Comparing minibinder variants against a Saccharopolyspora solute-binding protein

The target is an extracellular solute-binding protein (Family 3) from Saccharopolyspora.

Target sequence: MRIRALVALVSVAAVLSGCGQDAPPGSNALPPPNLPAPTTPAPSSPAPSVGDSVELDTSPTIERIKQRRQLLVGVRVDAPQFVTRDPAGEYQGFDVEIARDLAKRIGLAPTQVQYRRLPSTLLLDAVASGNVDVLLGGTADSPQLAAVGPYVVTDSKRYVLIKSDDKKLAEQLQQMLDAAVADGSWQRAYDATLRPAGINARPH

Starting minibinder sequence: MSEEEKARLRREYEKAMREGEEAIEELRREYEEFLRAGELSPETARFQYEDEAQFFRNQFMMKEADYKRRLAA

Folding the sequences together gives this model.
């Protein structure tokens, strides 16, 4: 007999006034912790935003990623040879190296990738709904999604899946994958992950 | 929708929900292994498990909603 609705709406207790002086509750343990690491001084750029108003060649998904400053990557729970979570809670694997490379080409730091592991029955829904931006490890026969790649071929082909209506994203992702092969980033990802595991693979 | 198509859709849904429950159970076992390994504090492991499990549940809810829409069509 189970239960239950863990409606985890724990209200975030933000102390708005009087901080520091009148005895807040004694637990200072968990302020909202979104304080960034120590910032580097931002160079003051000249105020140039002159007429970059028309960016018709950029995927709307990529613009959302840049605005959010985070790439949401779906990965498969059933593919430990490509992605695992180690006991320290960090994601490792070939798919992680590819995701970091894609993030770099979009203009994000590797720490700006958020991974969402997905069981096989939920992969397509997560992409179609936009709960992830891309899925690594998909197949070409996904009828509601577009497949880019393959990005790695072993005894099977793995594709990047995206929403089917974003053709510009498909083009840009293919260009990024091709560039990763051409500049050696794909090979470095392979050499760091699949090759030591004894898995033969090629980029297409 | 014919009764045959409804039955097929129901079987598809039931299979997806069962596989989803198994995925959450596997996730729980993984985090218990992380605790035994000692690399992750119990507080961090619980937070990460709850966050990941909630994401799975949100996807299940969306799958259920999709099933209901397809049945009503």
């Amino acid at each position: 007999m189970r239960i239950r609705a863990l409606v985890a709406l724990v209200s975030v207790a933000a102390v708005l006034s009087g901080c520091g002086q009148d005895a807040p509750p004694g637990s200072n343990a968990l302020p909202p912790p979104n304080l960034p690491a120590p910032t580097t001084p931002a160079p003051s750029s000249p105020a140039p935003s002159v007429g970059d108003s028309v960016e018709l060649d950029t995927s709307p998904t990529i613009e959302r990623i840049k605005q959010r400053r985070q790439l949401l990557v779906g990965v498969r729970v059933d593919a430990p040879q490509f992605v695992t979570r180690d006991p320290a809670g960090e994601y490792q694997g070939f798919d992680v190296e590819i995701a970091r490379d894609l993030a770099k080409r979009i203009g994000l730091a590797p720490t700006q990738v958020q991974y969402r592991r997905l069981p096989s029955t939920l992969l397509l829904d997560a992409v179609a709904s936009g709960n992830v931006d891309v899925l690594l490890g998909g197949t070409a026969d996904s009828p509601q999604l577009a497949a880019v790649g393959p990005y790695v071929v072993t005894d099977s082909k793995r594709y990047v899946l995206i929403k089917s209506d974003d053709k510009k994203l498909a083009e840009q992702l293919q260009q990024m994958l091709d560039a990763a092969v051409a500049d050696g980033s794909w090979q470095r990802a392979y050499d760091a992950t699949l090759r030591p595991a004894g898995i033969n693979a090629r980029p297409h | 929708m014919s009764e045959e198509e409804k039955a097929r859709l129901r079987r598809e849904y039931e299979k997806a929900m069962r596989e989803g429950e198994e995925a959450i159970e596997e996730l729980r076992r993984e985090y218990e292994e992380f605790l035994r390994a000692g690399e992750l504090s119990p507080e961090t492991a619980r937070f990460q498990y709850e966050d990941e499990a909630q994401f799975f549940r949100n996807q299940f809810m969306m799958k259920e909603a999709d099933y209901k829409r397809r049945l009503a069509a």

All structures and outcomes here are computed, with nothing measured in the lab.

The first trial makes two swaps in the starting binder, E39I and Q59W. Glu39, in the binder's loop, rests against target Pro87 and Ala88, while Gln59, on helix 2, touches target Leu122 and Ala126 and hydrogen-bonds to Asn131. Set against the start, the variant is predicted to bind far worse. No reliable bound arrangement emerges. Tryptophan may be too bulky for the glutamine's site, but either swap could be responsible. The start remains the reference, meaning the best design so far, on which the next trial is built.

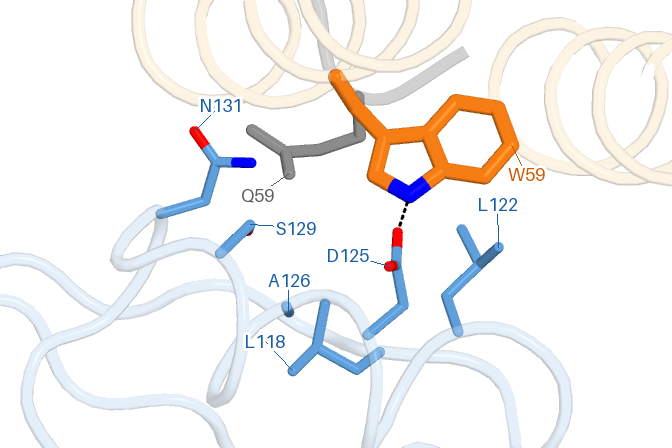
Q59W is shown near target Leu122, Ala126 and Asn131, with the old side chain gray, the new one orange and target residues blue. In every panel, a dashed line is a polar contact in that particular model; the text follows the consensus of the predictions, so the two can differ.

Next is F56I, on helix 2, where Phe56 lies against target Arg117 and Pro119. Predicted affinity improves greatly, and this variant becomes the reference. Ile56 only grazes target Arg117, Leu118 and Leu122, and the binder shifts: its Tyr31 loses a hydrogen bond to target Arg85, and its Phe34 trades target Asp86 for Gly89. These contacts hardly explain so large a gain, though the smaller side chain may let the helices settle more comfortably.

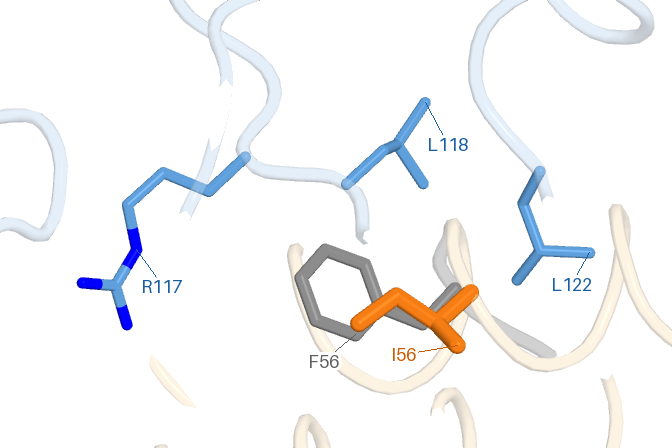
F56I is shown with target Arg117, Leu118 and Leu122, the old binder overlaid on the new pose.

F47M changes a helix 2 residue that has no lasting contact with the target. Relative to the reference, computed affinity stays about level. Met47 finds no steady partner either, which probably explains the indifference, and Phe47 stays.

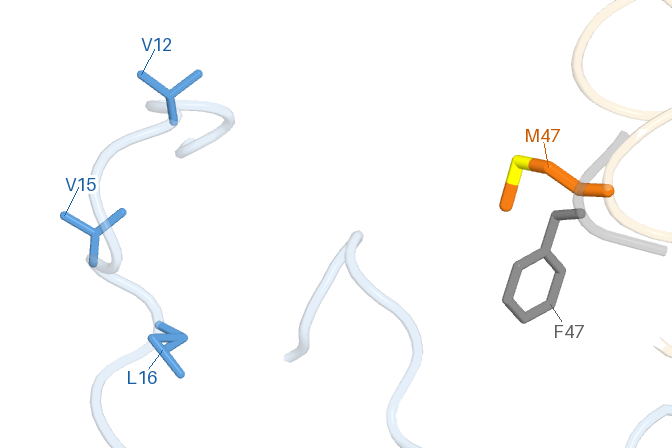
F47M is shown with target Val12, Val15 and Leu16.

E52L replaces the helix 2 glutamate that forms a salt bridge with target Arg117. With this swap, predicted binding weakens sharply, so Glu52 is kept. The binder can no longer be placed with confidence. Leucine cannot pair with arginine's positive charge, and since this is a lone swap, it suggests that the acid is an important anchor.

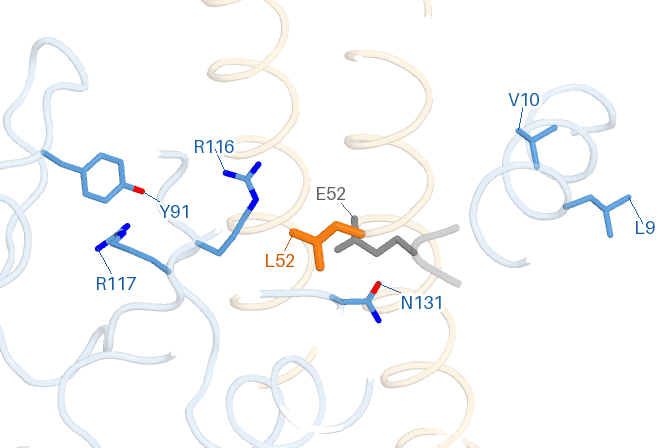
E52L is shown among target Tyr91, Arg116, Arg117 and Asn131.

E19D and F34D come together on helix 1. Glu19 touches target Pro119 and hydrogen-bonds to Thr121, and Phe34 leans on target Arg85, Pro87 and Gly89. Compared with the reference, modelled binding is superior, and both swaps are carried forward. Asp19 keeps the glutamate's contacts and also nestles against Thr121, while Asp34 forms a salt bridge with Arg85. Binder Glu30 gains packing against target Arg85, and binder Ala37 against target Pro87. The new charge pair is a plausible cause, but neither swap is tested alone.

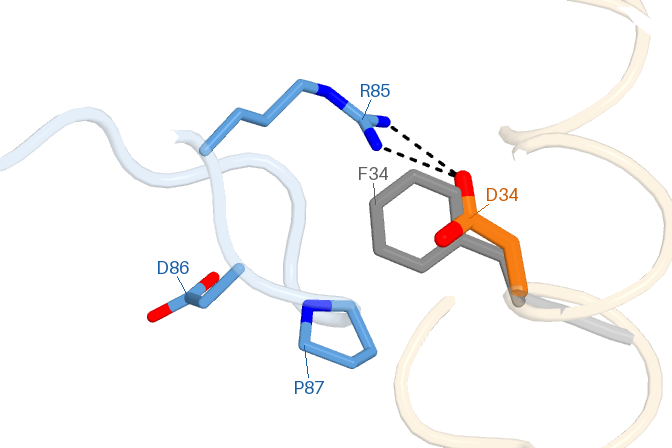
F34D is shown with target Arg85, Asp86 and Pro87, the old binder overlaid on the new pose.

Also on helix 1 are K15V and E30H. Lys15 touches target Thr121, and Glu30 forms salt bridges with target Arg85 and Arg117. Predicted affinity declines, and the pair is dropped. The binder sits differently, with Val15 making no steady contact and His30 lying against target Val77 and Arg117. Losing the negative charge between the arginines is a likely cost, although Lys15 may matter too.

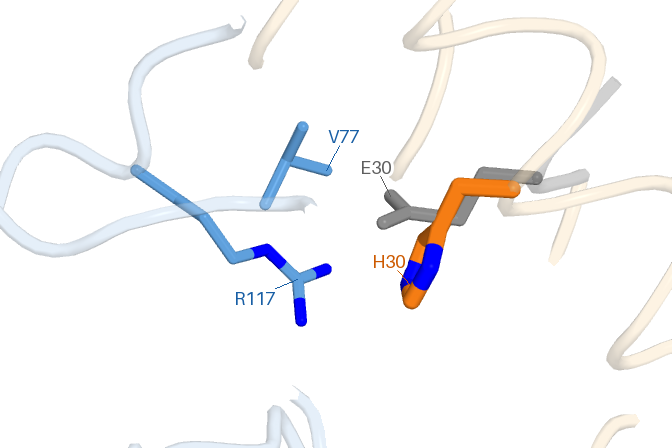
E30H is shown with target Val77 and Arg117, the old binder overlaid on the new pose.

The next trial combines L40F and F55I. Leu40, in the loop, touches target Ala88, and Phe55, on helix 2, covers target Arg116, Leu118 and Asn131. Expected affinity falls, leaving the reference unchanged. Phe40 meets target Asp86 and Pro87, while Ile55 retains only Arg116. As the binder shifts, target Arg85 gives up its salt bridges to binder Glu30 and Asp34 and pairs with Asp51 and Glu52. That rearrangement, or the loss of the broad ring at 55, could account for the result.

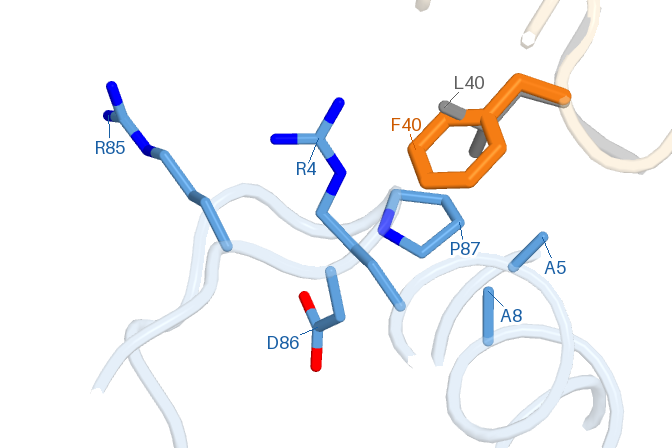
L40F is shown with target Arg85, Asp86 and Pro87, the old binder overlaid on the new pose.

A16S and D51Y change one residue on each helix. Ala16 just brushes target Thr121 and Leu122, and Asp51 makes a salt bridge with target Arg116. With these swaps, modelled binding weakens, and neither is kept. In a shifted pose, Ser16 hydrogen-bonds to the backbone of Thr121, Tyr51 reaches target Pro31, and binder Met62 settles against target Ser129. The added contacts apparently do not make up for the lost charge pair.

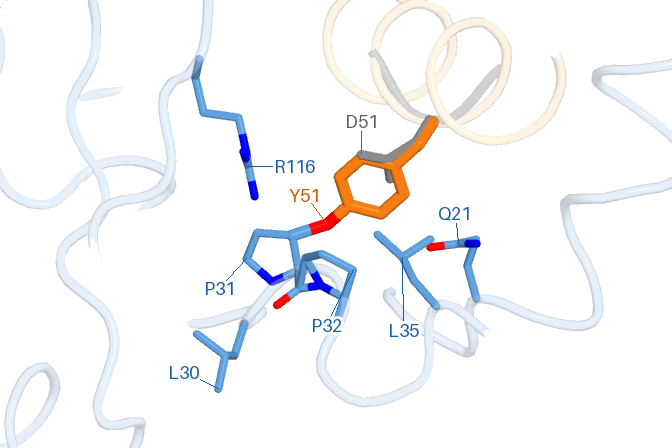
D51Y is shown with target Pro31 and Arg116, the old binder overlaid on the new pose.

A16H and E52W revisit Ala16, at the fringe of target Thr121 and Leu122, and Glu52, the partner of target Arg117. Against the reference, predicted binding is far inferior, so both are set aside. The binder adopts a different pose. His16 still makes only glancing contact, and Trp52 spreads over target Arg116, Leu118, Ala126 and Asn131. Taken with E52L, this suggests that hydrophobic bulk cannot stand in for the acid, though His16 may share the blame.

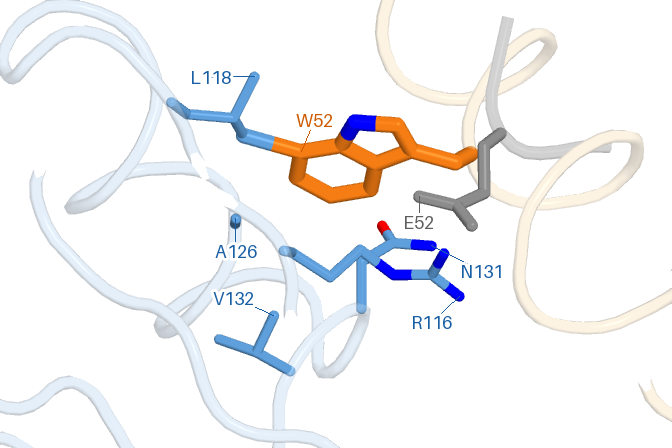
E52W is shown with target Arg116, Leu118, Ala126 and Asn131, the old binder overlaid on the new pose.

F47W and Q48M are neighbors on helix 2. Phe47 has no steady target partner, while Gln48 hydrogen-bonds to target Arg85. Computed affinity holds roughly steady, and the reference stands. Trp47 remains unengaged, Met48 touches target Gly89, and binder Glu39 and Leu40 pick up target Pro87. Either the hydrogen bond is worth little or the new packing offsets its loss.

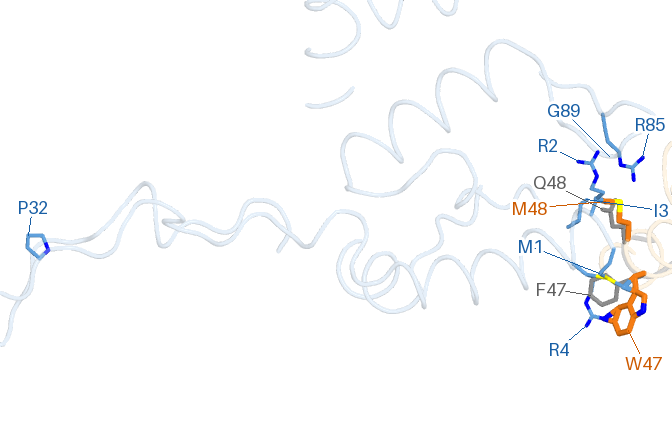
Q48M and F47W are shown with target residues including Arg85 and Gly89.

E30R and E52D alter two binder acids that pair with target Arg117, with Glu30 also bridging to target Arg85. Predicted affinity falls below that of the reference, so both glutamates stay. The binder docks differently, with Arg30 against target Val77 and Pro80, while Asp52 still forms a salt bridge with Arg117. Putting a positive charge beside the arginines looks like the main problem, but a cost from the shorter acid cannot be excluded.

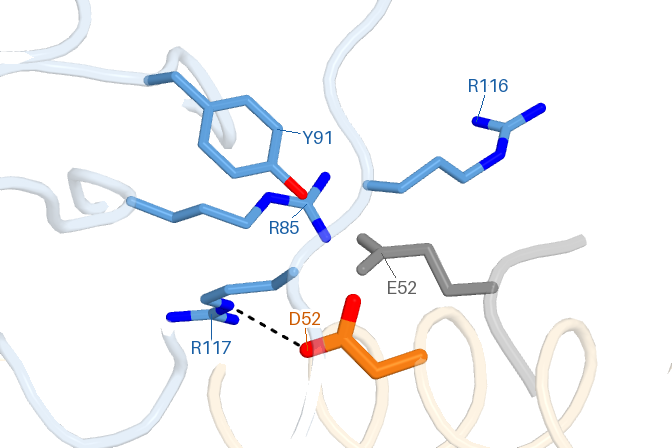
E52D is shown among target Arg85, Tyr91, Arg116 and Arg117.

F47D puts an acid in place of binder Phe47, which makes no persistent target contact in the reference. With this swap, modelled binding is essentially unchanged, and it is not adopted. Asp47 also lacks a steady partner, although binder Met62 gains contact with target Ser129. Methionine, tryptophan and aspartate all being tolerated suggests that this position contributes little.

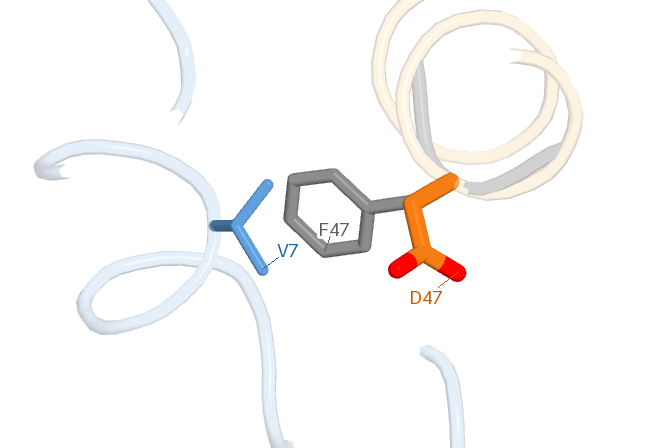
F47D is shown with target Val7, the old binder overlaid on the new pose.

A23M and F55D follow. Ala23, on helix 1, sits against target Pro119, and Phe55 contacts target Arg116, Leu118 and Asn131. Set beside the reference, the variant has inferior predicted binding and is discarded. Met23 extends to target Val77, Arg117 and Leu118 as well as Pro119. Asp55 gains a salt bridge with Arg116 but loses Leu118 and Asn131. The pose shifts, and binder Gln59 now touches Asn131 without hydrogen-bonding to it. Both replacements of Phe55 shrink its footprint, which hints that the ring is valuable, although each comes with a second swap.

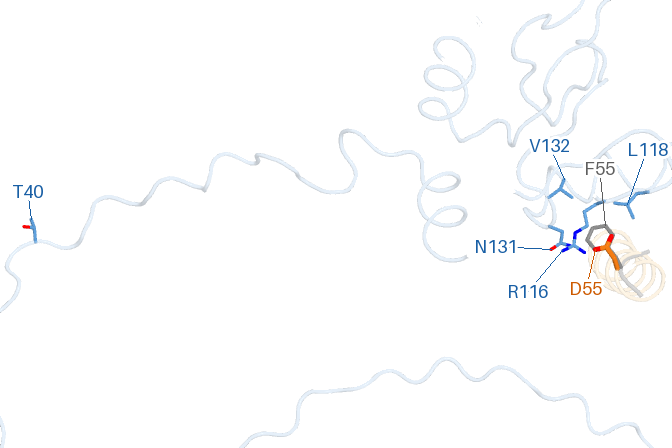
F55D is shown with target Arg116, Leu118 and Asn131.

M62H changes a helix 2 methionine that lightly skims target Ser129 and Asn131. Expected affinity holds about steady, and Met62 is retained. His62 does hydrogen-bond to Asn131, but such a bond at the edge of an interface may do little more than replace one with water.

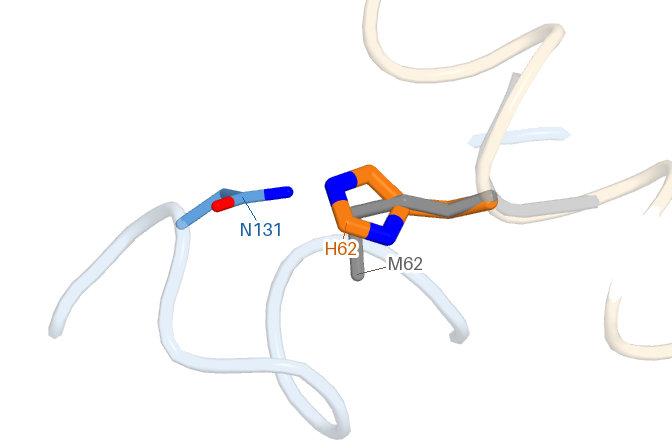
M62H is shown with target Asn131, the old binder overlaid on the new pose.

E26F and F60M are tried together. Glu26, on helix 1, has no stable target contact, and Phe60, on helix 2, only brushes target Leu122. Predicted affinity rises relative to the reference, and both swaps are kept. Phe26 rests against target Val77, Met60 remains marginal at Leu122, and binder Lys63 gains packing against that leucine. Covering the hydrophobic valine with a ring is a reasonable explanation, but the effects of the two swaps cannot be separated.

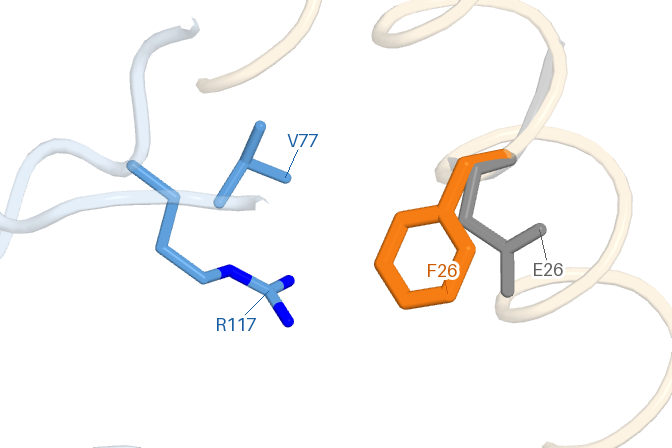
E26F is shown with target Val77 and Arg117, the old binder overlaid on the new pose.

The top-ranked variant of the series carries E19D, E26F, F34D, F56I and F60M. Its interface is modelled with confidence, and it is predicted to bind far better than the start.

Final sequence: MSEEEKARLRREYEKAMRDGEEAIEFLRREYEEDLRAGELSPETARFQYEDEAQFIRNQMMMKEADYKRRLAA

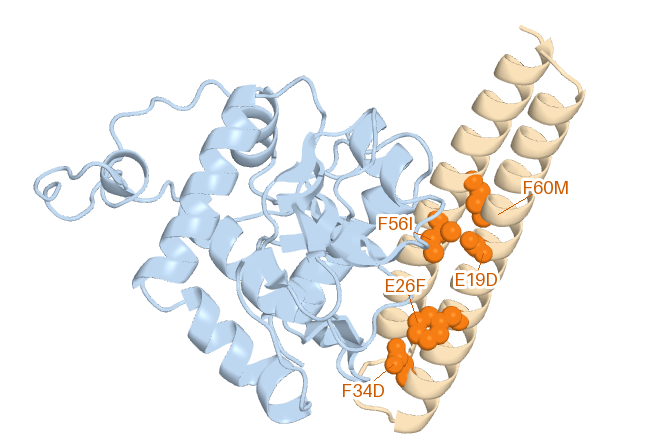
The whole final complex is shown with the target pale blue, the binder pale orange and side chains that differ from the start as orange spheres.

The predictions favor a binder that presents acids to the target's strand arginines: Glu30 and Asp34 to Arg85, Asp51 to Arg116, and Glu30 and Glu52 to Arg117. The evidence is clearest for Glu52, since the others change only in paired swaps. Around these charges, the favored design places aromatic Phe55 over target Arg116, Leu118 and Asn131, Phe26 on target Val77, and small Ala23 on target Pro119. Binder Asp19 hydrogen-bonds to target Thr121, Gln59 fits against target Leu118, Leu122 and Ala126, and Lys63 pairs with target Asp125. At binder position 56, isoleucine is strongly preferred to phenylalanine, while positions 47, 48 and 62 tolerate the swaps tried.

The predictions argue against removing or reversing the negative charge at binder positions 30, 51 and 52 and, more tentatively, against losing the ring at 55 or adding bulk at 59. Extra contacts alone are a poor guide, because several variants gain them and are still predicted to bind more weakly.